# Designing a minibinder for an Intestinibacter DUF4180 protein

How do you grip a surface where grease and charge sit side by side? That was the problem posed by this DUF4180 domain-containing protein from Intestinibacter, whose largely helical site mixed leucine, isoleucine and methionine with lysine, arginine and glutamate. A binder had to cover the former without stranding the latter away from water.

The target sequence: MNYCNLTISIEDETGVMDAICQCFEHKTKNLMIDDKYLSDEFFDLKTGLAGICMQKFISYGIKAAVVLNRYDRVNDRFYELILELNKRDDFKFFNTLVEAQNHFNLTH

The starting minibinder, 71 residues long: QSEEEIEALIDFLYWLIEAYVPNPDEREKFIEKLEELLEKLEDADEDVFFRALLEFFLSLLSYLALENKRQ

In silico complex, binder last:
């Protein structure tokens, strides 16, 4: 399955839109996200950045796969969000790159 | 910290409905459903309440995704 690797940091809504534009430039709607490109604000539910990101990606038909390398930024409430999101196919979190790649291969 | 996250999620849900549900009748129905949820779970355990809000959020996202595909 064809996918784009995110190469810019998502630090605010502008970063979210830039990520979407990057997908369009690569002519794919499948976005692979290493968690180093997600800001501390993304993992802080009080900021709303994760919600904005999910809303925008869904609106533009972007299917996101996040590879989690750092778990210390994922508090209990964010972990509950991850569990619910992983029941869907449009915005998911994985422990390894290979699992994320397999996800894109199996769903298309 | 947890109480603040719940309050922020509630505020975000109101904003999301007002900003992105285009049909006024549907917008009113979503607001009514959210307010019913808040009232029903007023005395609920905090974890139960947060999970219910997440489920509402994700169902709203699914609704918005379907509206986009129709356009």
């Amino acid at each position: 399955m064809n996918y784009c690797n995110l190469t810019i940091s998502i630090e605010d809504e502008t970063g979210v839109m830039d990520a979407i534009c990057q997908c369009f430039e690569h002519k794919t709607k499948n976005l692979m996200i290493d968690d180093k490109y997600l800001s501390d604000e993304f993992f802080d539910l009080k900021t709303g950045l994760a919600g904005i990101c999910m809303q925008k990606f869904i609106s533009y038909g972007i299917k996101a796969a996040v590879v989690l390398n750092r778990y210390d930024r994922v508090n209990d409430r964010f972990y509950e969000l991850i569990l619910e999101l992983n029941k869907r196919d449009d915005f998911k979190f994985f422990n390894t790159l290979v699992e994320a790649q397999n996800h894109f291969n199996l769903t298309h | 910290q947890s109480e603040e996250e719940i309050e922020a999620l509630i505020d975000f849900l109101y904003w999301l409905i007002e900003a992105y549900v285009p049909n006024p009748d549907e917008r009113e129905k979503f607001i009514e459903k959210l307010e019913e949820l808040l009232e029903k779970l007023e005395d609920a355990d905090e974890d139960v309440f947060f999970r219910a809000l997440l489920e509402f959020f994700l169902s709203l996202l699914s609704y918005l995704a379907l509206e986009n595909k129709r356009q």

Every structure and binding outcome here was computed, not measured. Swapped residues always belong to the binder, and the partners they touch belong to the target. The starting design, which used helices 1 and 3, served as the current lead at the outset.

## Glu5Gln, Tyr20Phe, Glu46Leu, Phe50Leu

Glu5 hydrogen-bonded to the target's Asn75, Tyr20 to Lys56. Glu46 formed a salt bridge with Arg77, while Phe50 rested against Leu45, Arg77 and Glu80. Modeled together, these swaps appeared to impair binding severely. No reliable pose emerged, perhaps because polar links and aromatic bulk went at once.

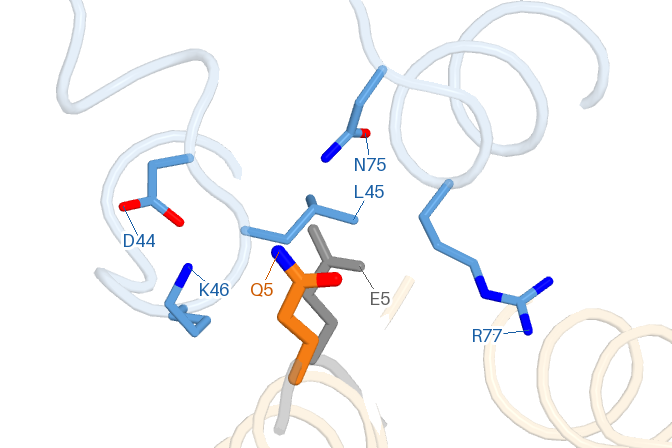
Glu5Gln, overlaid on the earlier pose near Lys46, Asn75 and Arg77, with the old side chain gray, the new orange and target residues blue. Only one of the repeated predictions is pictured each time, with dashes for its possible hydrogen bonds; a bond that most other predictions lack is treated as absent in the text.

## Glu4Trp, Leu61Ser

Glu4 leaned on the target's Lys46, and Leu61 on Gln55 and Ile58. This design was expected to bind far more weakly than the current lead. It could not be placed confidently; the small serine may have left Ile58 uncovered.

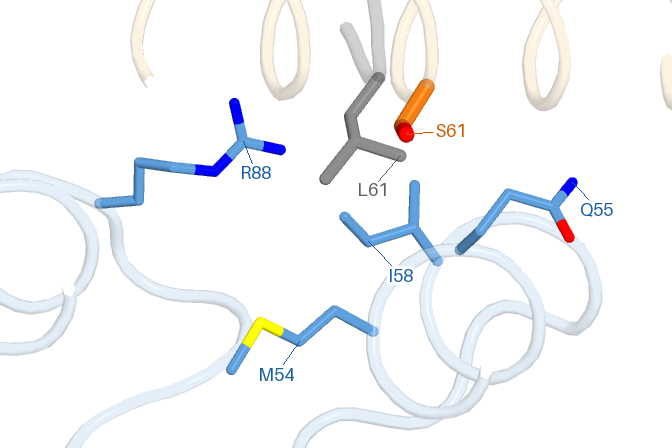
Leu61Ser beside target Met54, Gln55 and Ile58.

## Leu16Thr, Tyr20Ser, Glu46Gln, Asp47Tyr

Leu16 and Tyr20 touched the target's Gln55, while both acids paired with Arg77. The design was predicted to bind much less strongly. Its pose was uncertain, plausibly from shrinking helix 1 side chains while removing charge near Arg77.

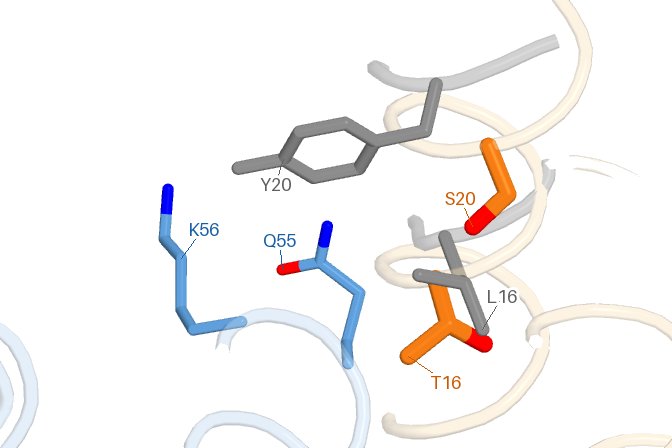
Tyr20Ser and Leu16Thr, overlaid on the earlier pose near target Gln55 and Lys56.

## Gln1Pro, Glu4Asp, Leu54Val, Ser59Lys

Glu4 met the target's Lys46, and Leu54 met Glu80 and Leu81; the binder's Gln1 and Ser59 had no lasting partners. The predicted verdict was a loss. Asp4 only grazed Lys46, and Val54 touched Leu81 and Glu84. Shorter valine may have filled that space less well.

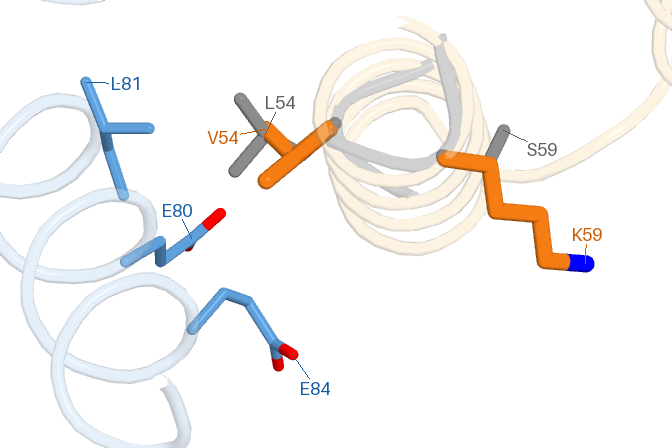
Leu54Val and Ser59Lys, with target Glu80, Leu81 and Glu84.

## Leu54Asn, Leu58Gln

These helix 3 leucines covered the target's Glu80, Leu81 and Glu84, and Leu58 made a backbone hydrogen bond with Arg88. With amides in place, predicted engagement was far worse. No dependable pose remained, suggesting that this stretch needed nonpolar side chains despite the nearby charges.

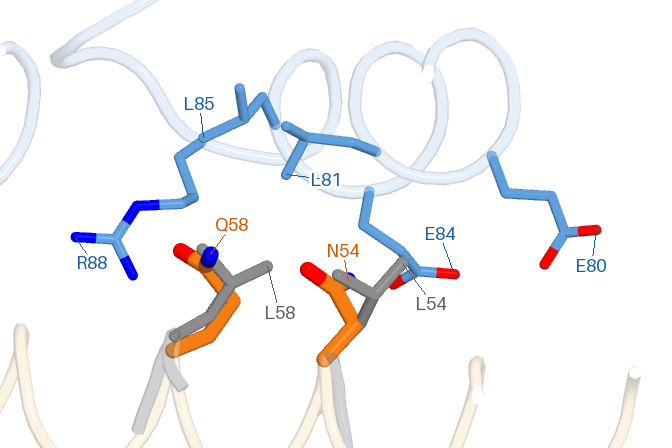
Leu58Gln and Leu54Asn, overlaid on the earlier pose near target Leu81, Glu84 and Arg88.

## Glu4Lys, Leu58Phe, Leu61Met, Ala65Asp

Glu4 touched the target's Lys46, Leu58 met Glu84, Leu61 met Gln55 and Ile58, and Ala65 brushed Ile58. In the model, these swaps greatly impaired binding. Phe58 reached Leu81 and Leu85, but Met61 kept only Ile58 and Asp65 touched nothing consistently. Hydrogen bonds to the target's Arg88 and Ser59 vanished, so the ring may have displaced helix 3.

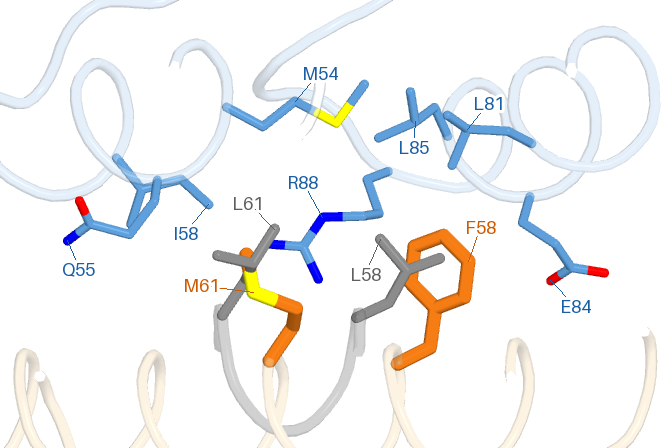
Leu58Phe and Leu61Met among target Ile58, Leu81, Leu85 and Arg88.

## Glu5Ala, Tyr20Leu, Leu54Tyr, Asn68Gln

Glu5, Tyr20 and Asn68 hydrogen-bonded to the target's Asn75, Lys56 and Ser59 respectively, while Leu54 lay against Leu81. Much weaker binding than the current lead's was expected. The placement was unreliable; lost hydrogen bonds or crowding by Tyr54 could have been responsible.

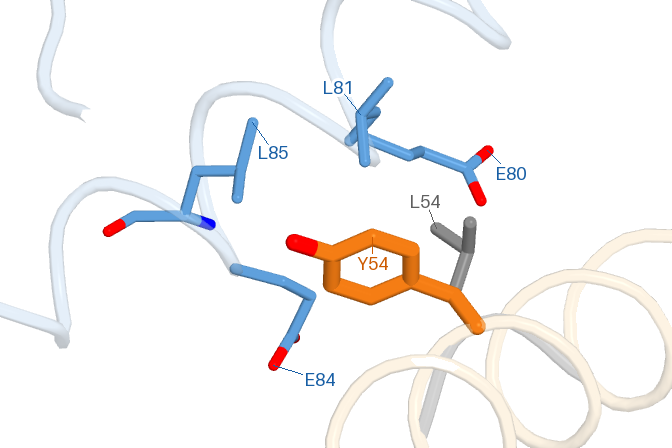
Leu54Tyr, overlaid on the earlier pose near target Glu80, Leu81 and Glu84.

## Glu5Gln, Arg51Lys, Leu54Asn, Phe57Asn

Glu5 bonded to the target's Asn75, Arg51 skimmed Glu84, and Leu54 and Phe57 covered Leu81 and Met54. This design was computed to bind far less strongly. It found no convincing pose, likely because asparagines made poor partners for those greasy residues.

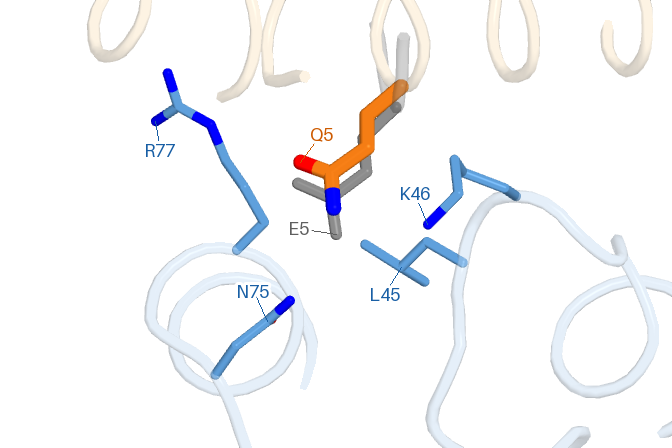
Glu5Gln, overlaid on the earlier pose near target Lys46, Asn75 and Arg77.

## Glu3Asp, Glu46Asn, Ser62Asp, Lys69Arg

Glu46 paired with the target's Arg77, and Ser62 hydrogen-bonded to Arg88; Glu3 and Lys69 had no steady partners. The computed verdict was a gain, and this design became the current lead.

Asp62 formed a salt bridge with Arg88, a plausible source of the gain despite the target's nearby Asp90. Asn46 hardly reached Arg77, but the binder's Glu5 now paired with that arginine and Ile6 rested on it. The binder's Ser2 and Leu58 lost their hydrogen bonds.

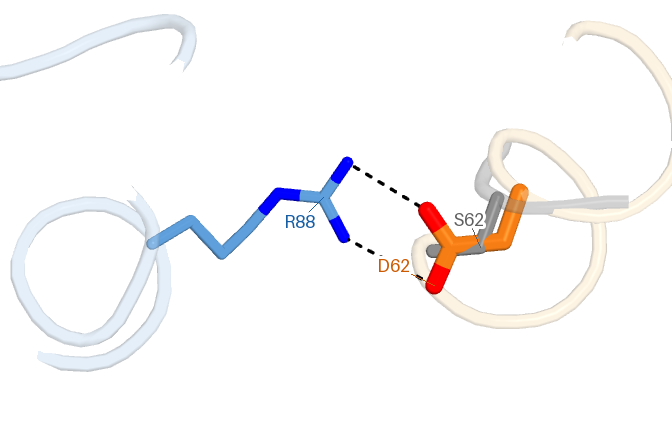
Ser62Asp beside target Arg88.

## Ile6Glu, Leu61Met

Ile6 touched the target's Arg77, while Leu61 spanned Met54, Gln55 and Ile58. With these swaps, the target was predicted to be engaged less well. Glu6 gained a salt bridge to Arg77, but Met61 lost Met54 and the binder's Trp15 left Ile52. The extra charge pair apparently could not repay the lost packing.

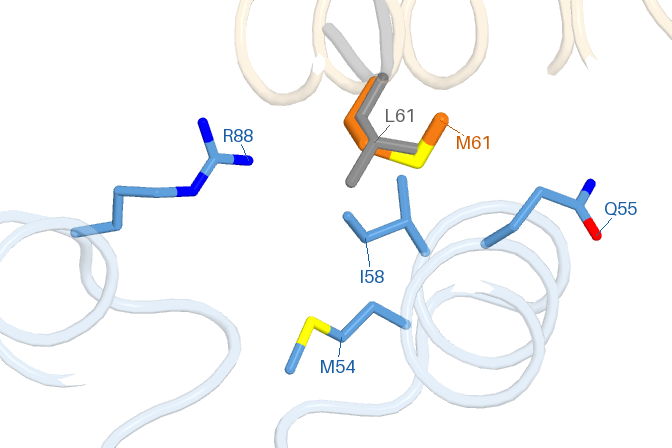
Leu61Met beside target Met54, Gln55 and Ile58.

## Glu5Gln, Phe57Pro, Asp62Ala, Leu64Phe

Glu5 and Asp62 paired with the target's Arg77 and Arg88, Phe57 covered Met54, and Leu64 grazed Gln55. Modeling suggested badly impaired binding. No trustworthy pose survived; besides the lost charges, proline may have disrupted helix 3.

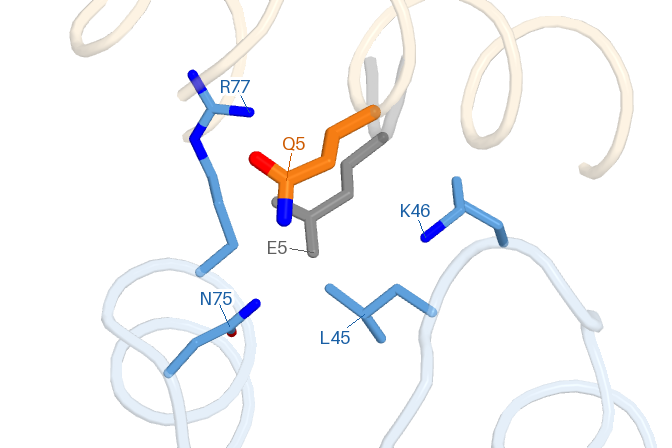
Glu5Gln, overlaid on the earlier pose near target Asn75 and Arg77.

## Tyr20Asn, Leu58Tyr

Tyr20 met the target's Gln55 and Lys56, and Leu58 met Glu84 and Arg88. The design was expected to bind much more weakly than the current lead. Tyr58 added a hydrogen bond to Leu85's backbone, whereas Asn20 scarcely touched Gln55. Losing Lys56, or accommodating a ring at 58, may have outweighed that bond.

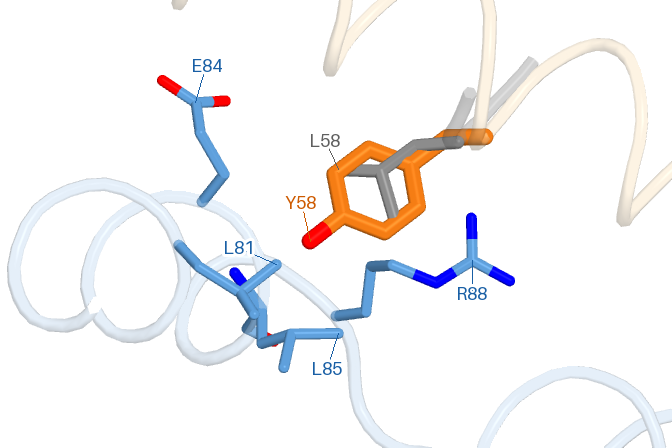
Leu58Tyr among target Glu84, Leu85 and Arg88.

## Glu5Lys, Ile6Thr, Ala8Glu, Leu61Met

Glu5 and Ile6 engaged the target's Arg77, Ala8 sat against Lys46, and Leu61 covered Met54, Gln55 and Ile58. Predicted binding was far weaker. The pose was unresolved, and Lys5 may have been repelled by Arg77 and Lys46.

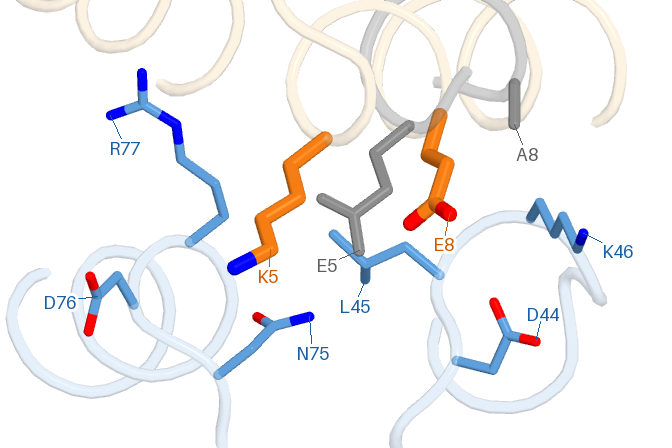
Glu5Lys and Ala8Glu near target Lys46, Asn75 and Arg77.

## Tyr20Glu, Leu61Ile

Tyr20 lay on the target's Gln55 and hydrogen-bonded to Lys56; Leu61 touched Met54, Gln55 and Ile58. The prediction came out as a gain, making this the current lead.

Glu20 formed a salt bridge with Lys56, something no neutral replacement could offer. Ile61 kept Gln55 and Ile58, which the binder's Leu64 and Ala65 now also packed against, although Glu5 lost its salt bridge and Ile6 loosened from Arg77. Either swap could have driven the gain.

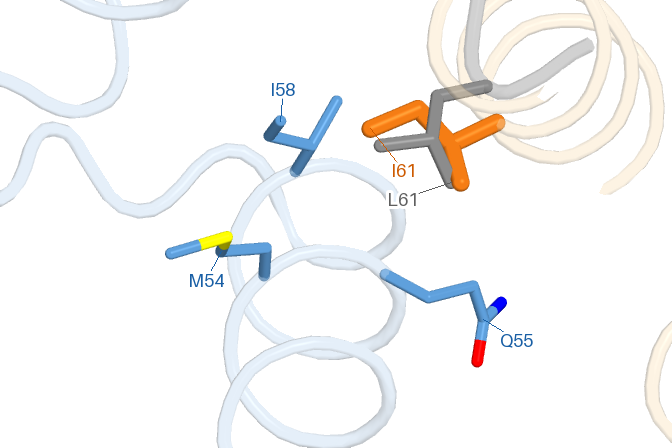
Leu61Ile beside target Met54, Gln55 and Ile58.

## Ala8Pro, Asn46Phe

Ala8 rested on the target's Lys46, and Asn46 brushed Arg77. With both swaps in place, modeled engagement was far worse. Pro8 kept Lys46 and Phe46 leaned on Arg77, but a salt bridge that the binder's Asp3 had meanwhile formed with Arg77 disappeared. Proline may also have distorted helix 1.

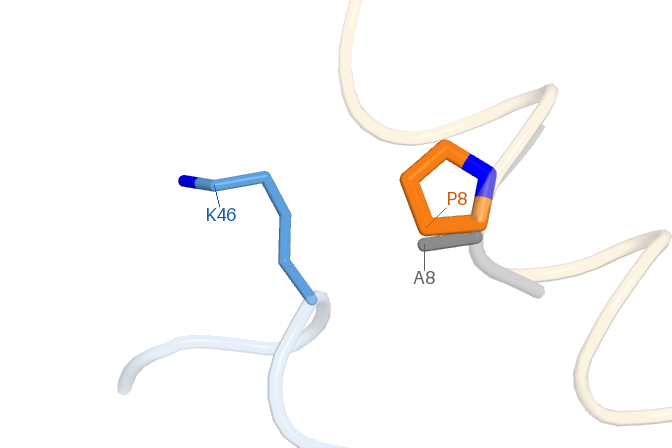
Ala8Pro beside target Lys46.

## Asp3Glu, Phe12Leu, Asp47Gln, Ile61Ala

Both aspartates paired with the target's Arg77, Phe12 covered Gly48, Gly51 and Ile52, and Ile61 met Gln55 and Ile58. As modeled, these swaps sharply impaired binding. No firm pose resulted; smaller side chains probably left gaps, particularly over the glycines.

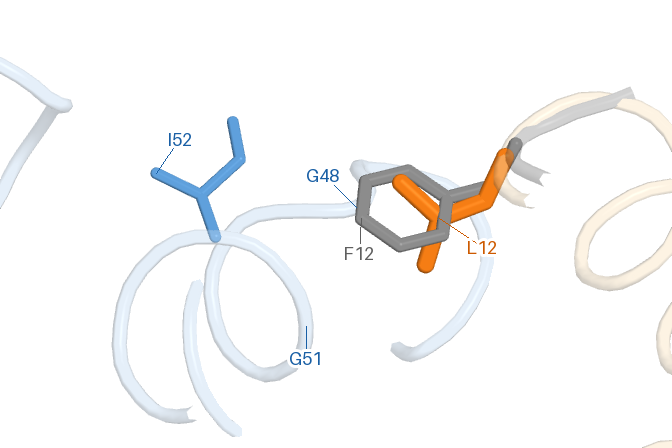
Phe12Leu, overlaid on the earlier pose near target Gly48, Gly51 and Ile52.

## Asp3Glu, Glu5Gln, Ala8Ile, Phe57Trp

Asp3 paired with the target's Arg77, Glu5 bonded to Asn75, Ala8 touched Lys46, and Phe57 lay over Gly51 and Met54. This design was expected to bind far more weakly than the current lead. Its position was uncertain, perhaps through crowding at 8 and 57 or the loss of Glu5's charge.

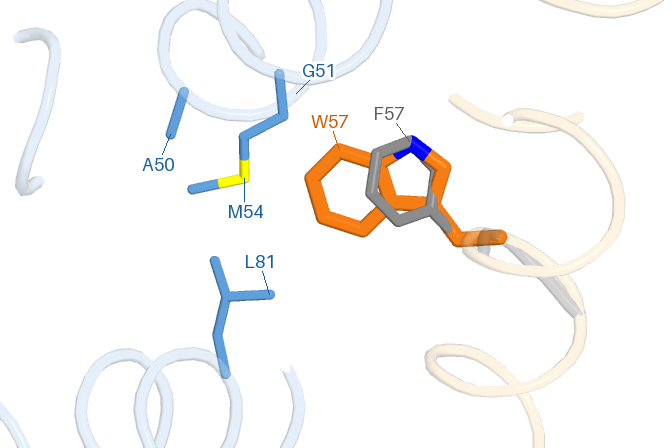
Phe57Trp, overlaid on the earlier pose near target Gly51, Met54 and Leu81.

## Glu4Asp, Ile6Val, Leu64Ile, Asn68Phe

Glu4 and Ile6 only skimmed the target's Lys46 and Arg77. Leu64 touched Gln55, and Asn68 hydrogen-bonded to the backbone of the target's Ser59. This design was predicted to bind more strongly, and it became the current lead.

Asp4, Val6 and Ile64 behaved much like their predecessors. Phe68 traded the hydrogen bond for packing against the target's Ser59 and Tyr60, and Ile61 gained Met54. The added aromatic contact was a likely contributor, though never tested alone.

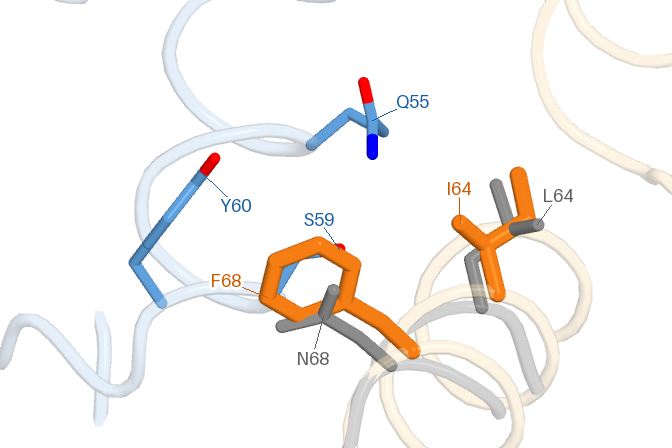
Asn68Phe and Leu64Ile beside target Gln55, Ser59 and Tyr60.

## What the target asked of a binder

That last design was the best overall, with a confidently modeled interface and predicted binding far better than the starting design's.

Its sequence: QSDDEVEALIDFLYWLIEAEVPNPDEREKFIEKLEELLEKLEDADNDVFFRALLEFFLSLIDYIALEFRRQ

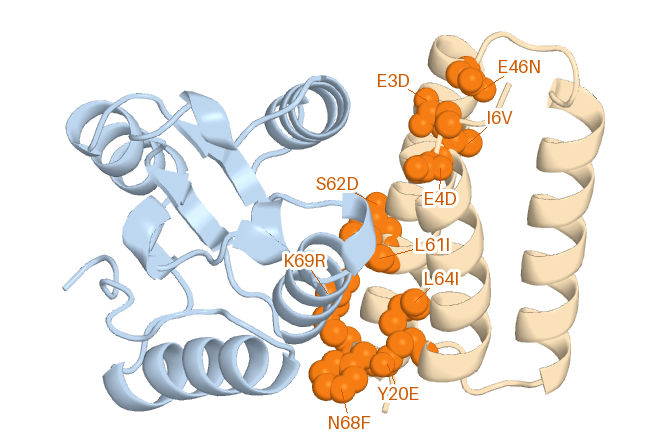
The final complex, with the target pale blue, the binder pale orange and side chains changed from the start as orange spheres.

Because swaps always came in groups, each positional preference remained an inference. The predictions favored a well-fitted nonpolar center: binder Phe12 and Phe57 around the target's Gly51, Ile52 and Met54, Phe50 against Leu45, Leu54 against Leu81, and Ile61 against Met54 and Ile58. Phe68 extended that surface to Tyr60.

Around it, they favored acids facing the target's bases: Asp3 and Asp47 at Arg77, Glu20 at Lys56, and Asp62 at Arg88, with Glu5 retained beside Asn75.

They disfavored designs with polar or undersized residues in the center, methionine at 61, rings replacing Leu58, prolines within helices, or no acid at 5. A new contact did not guarantee better predicted binding when others were lost along the way.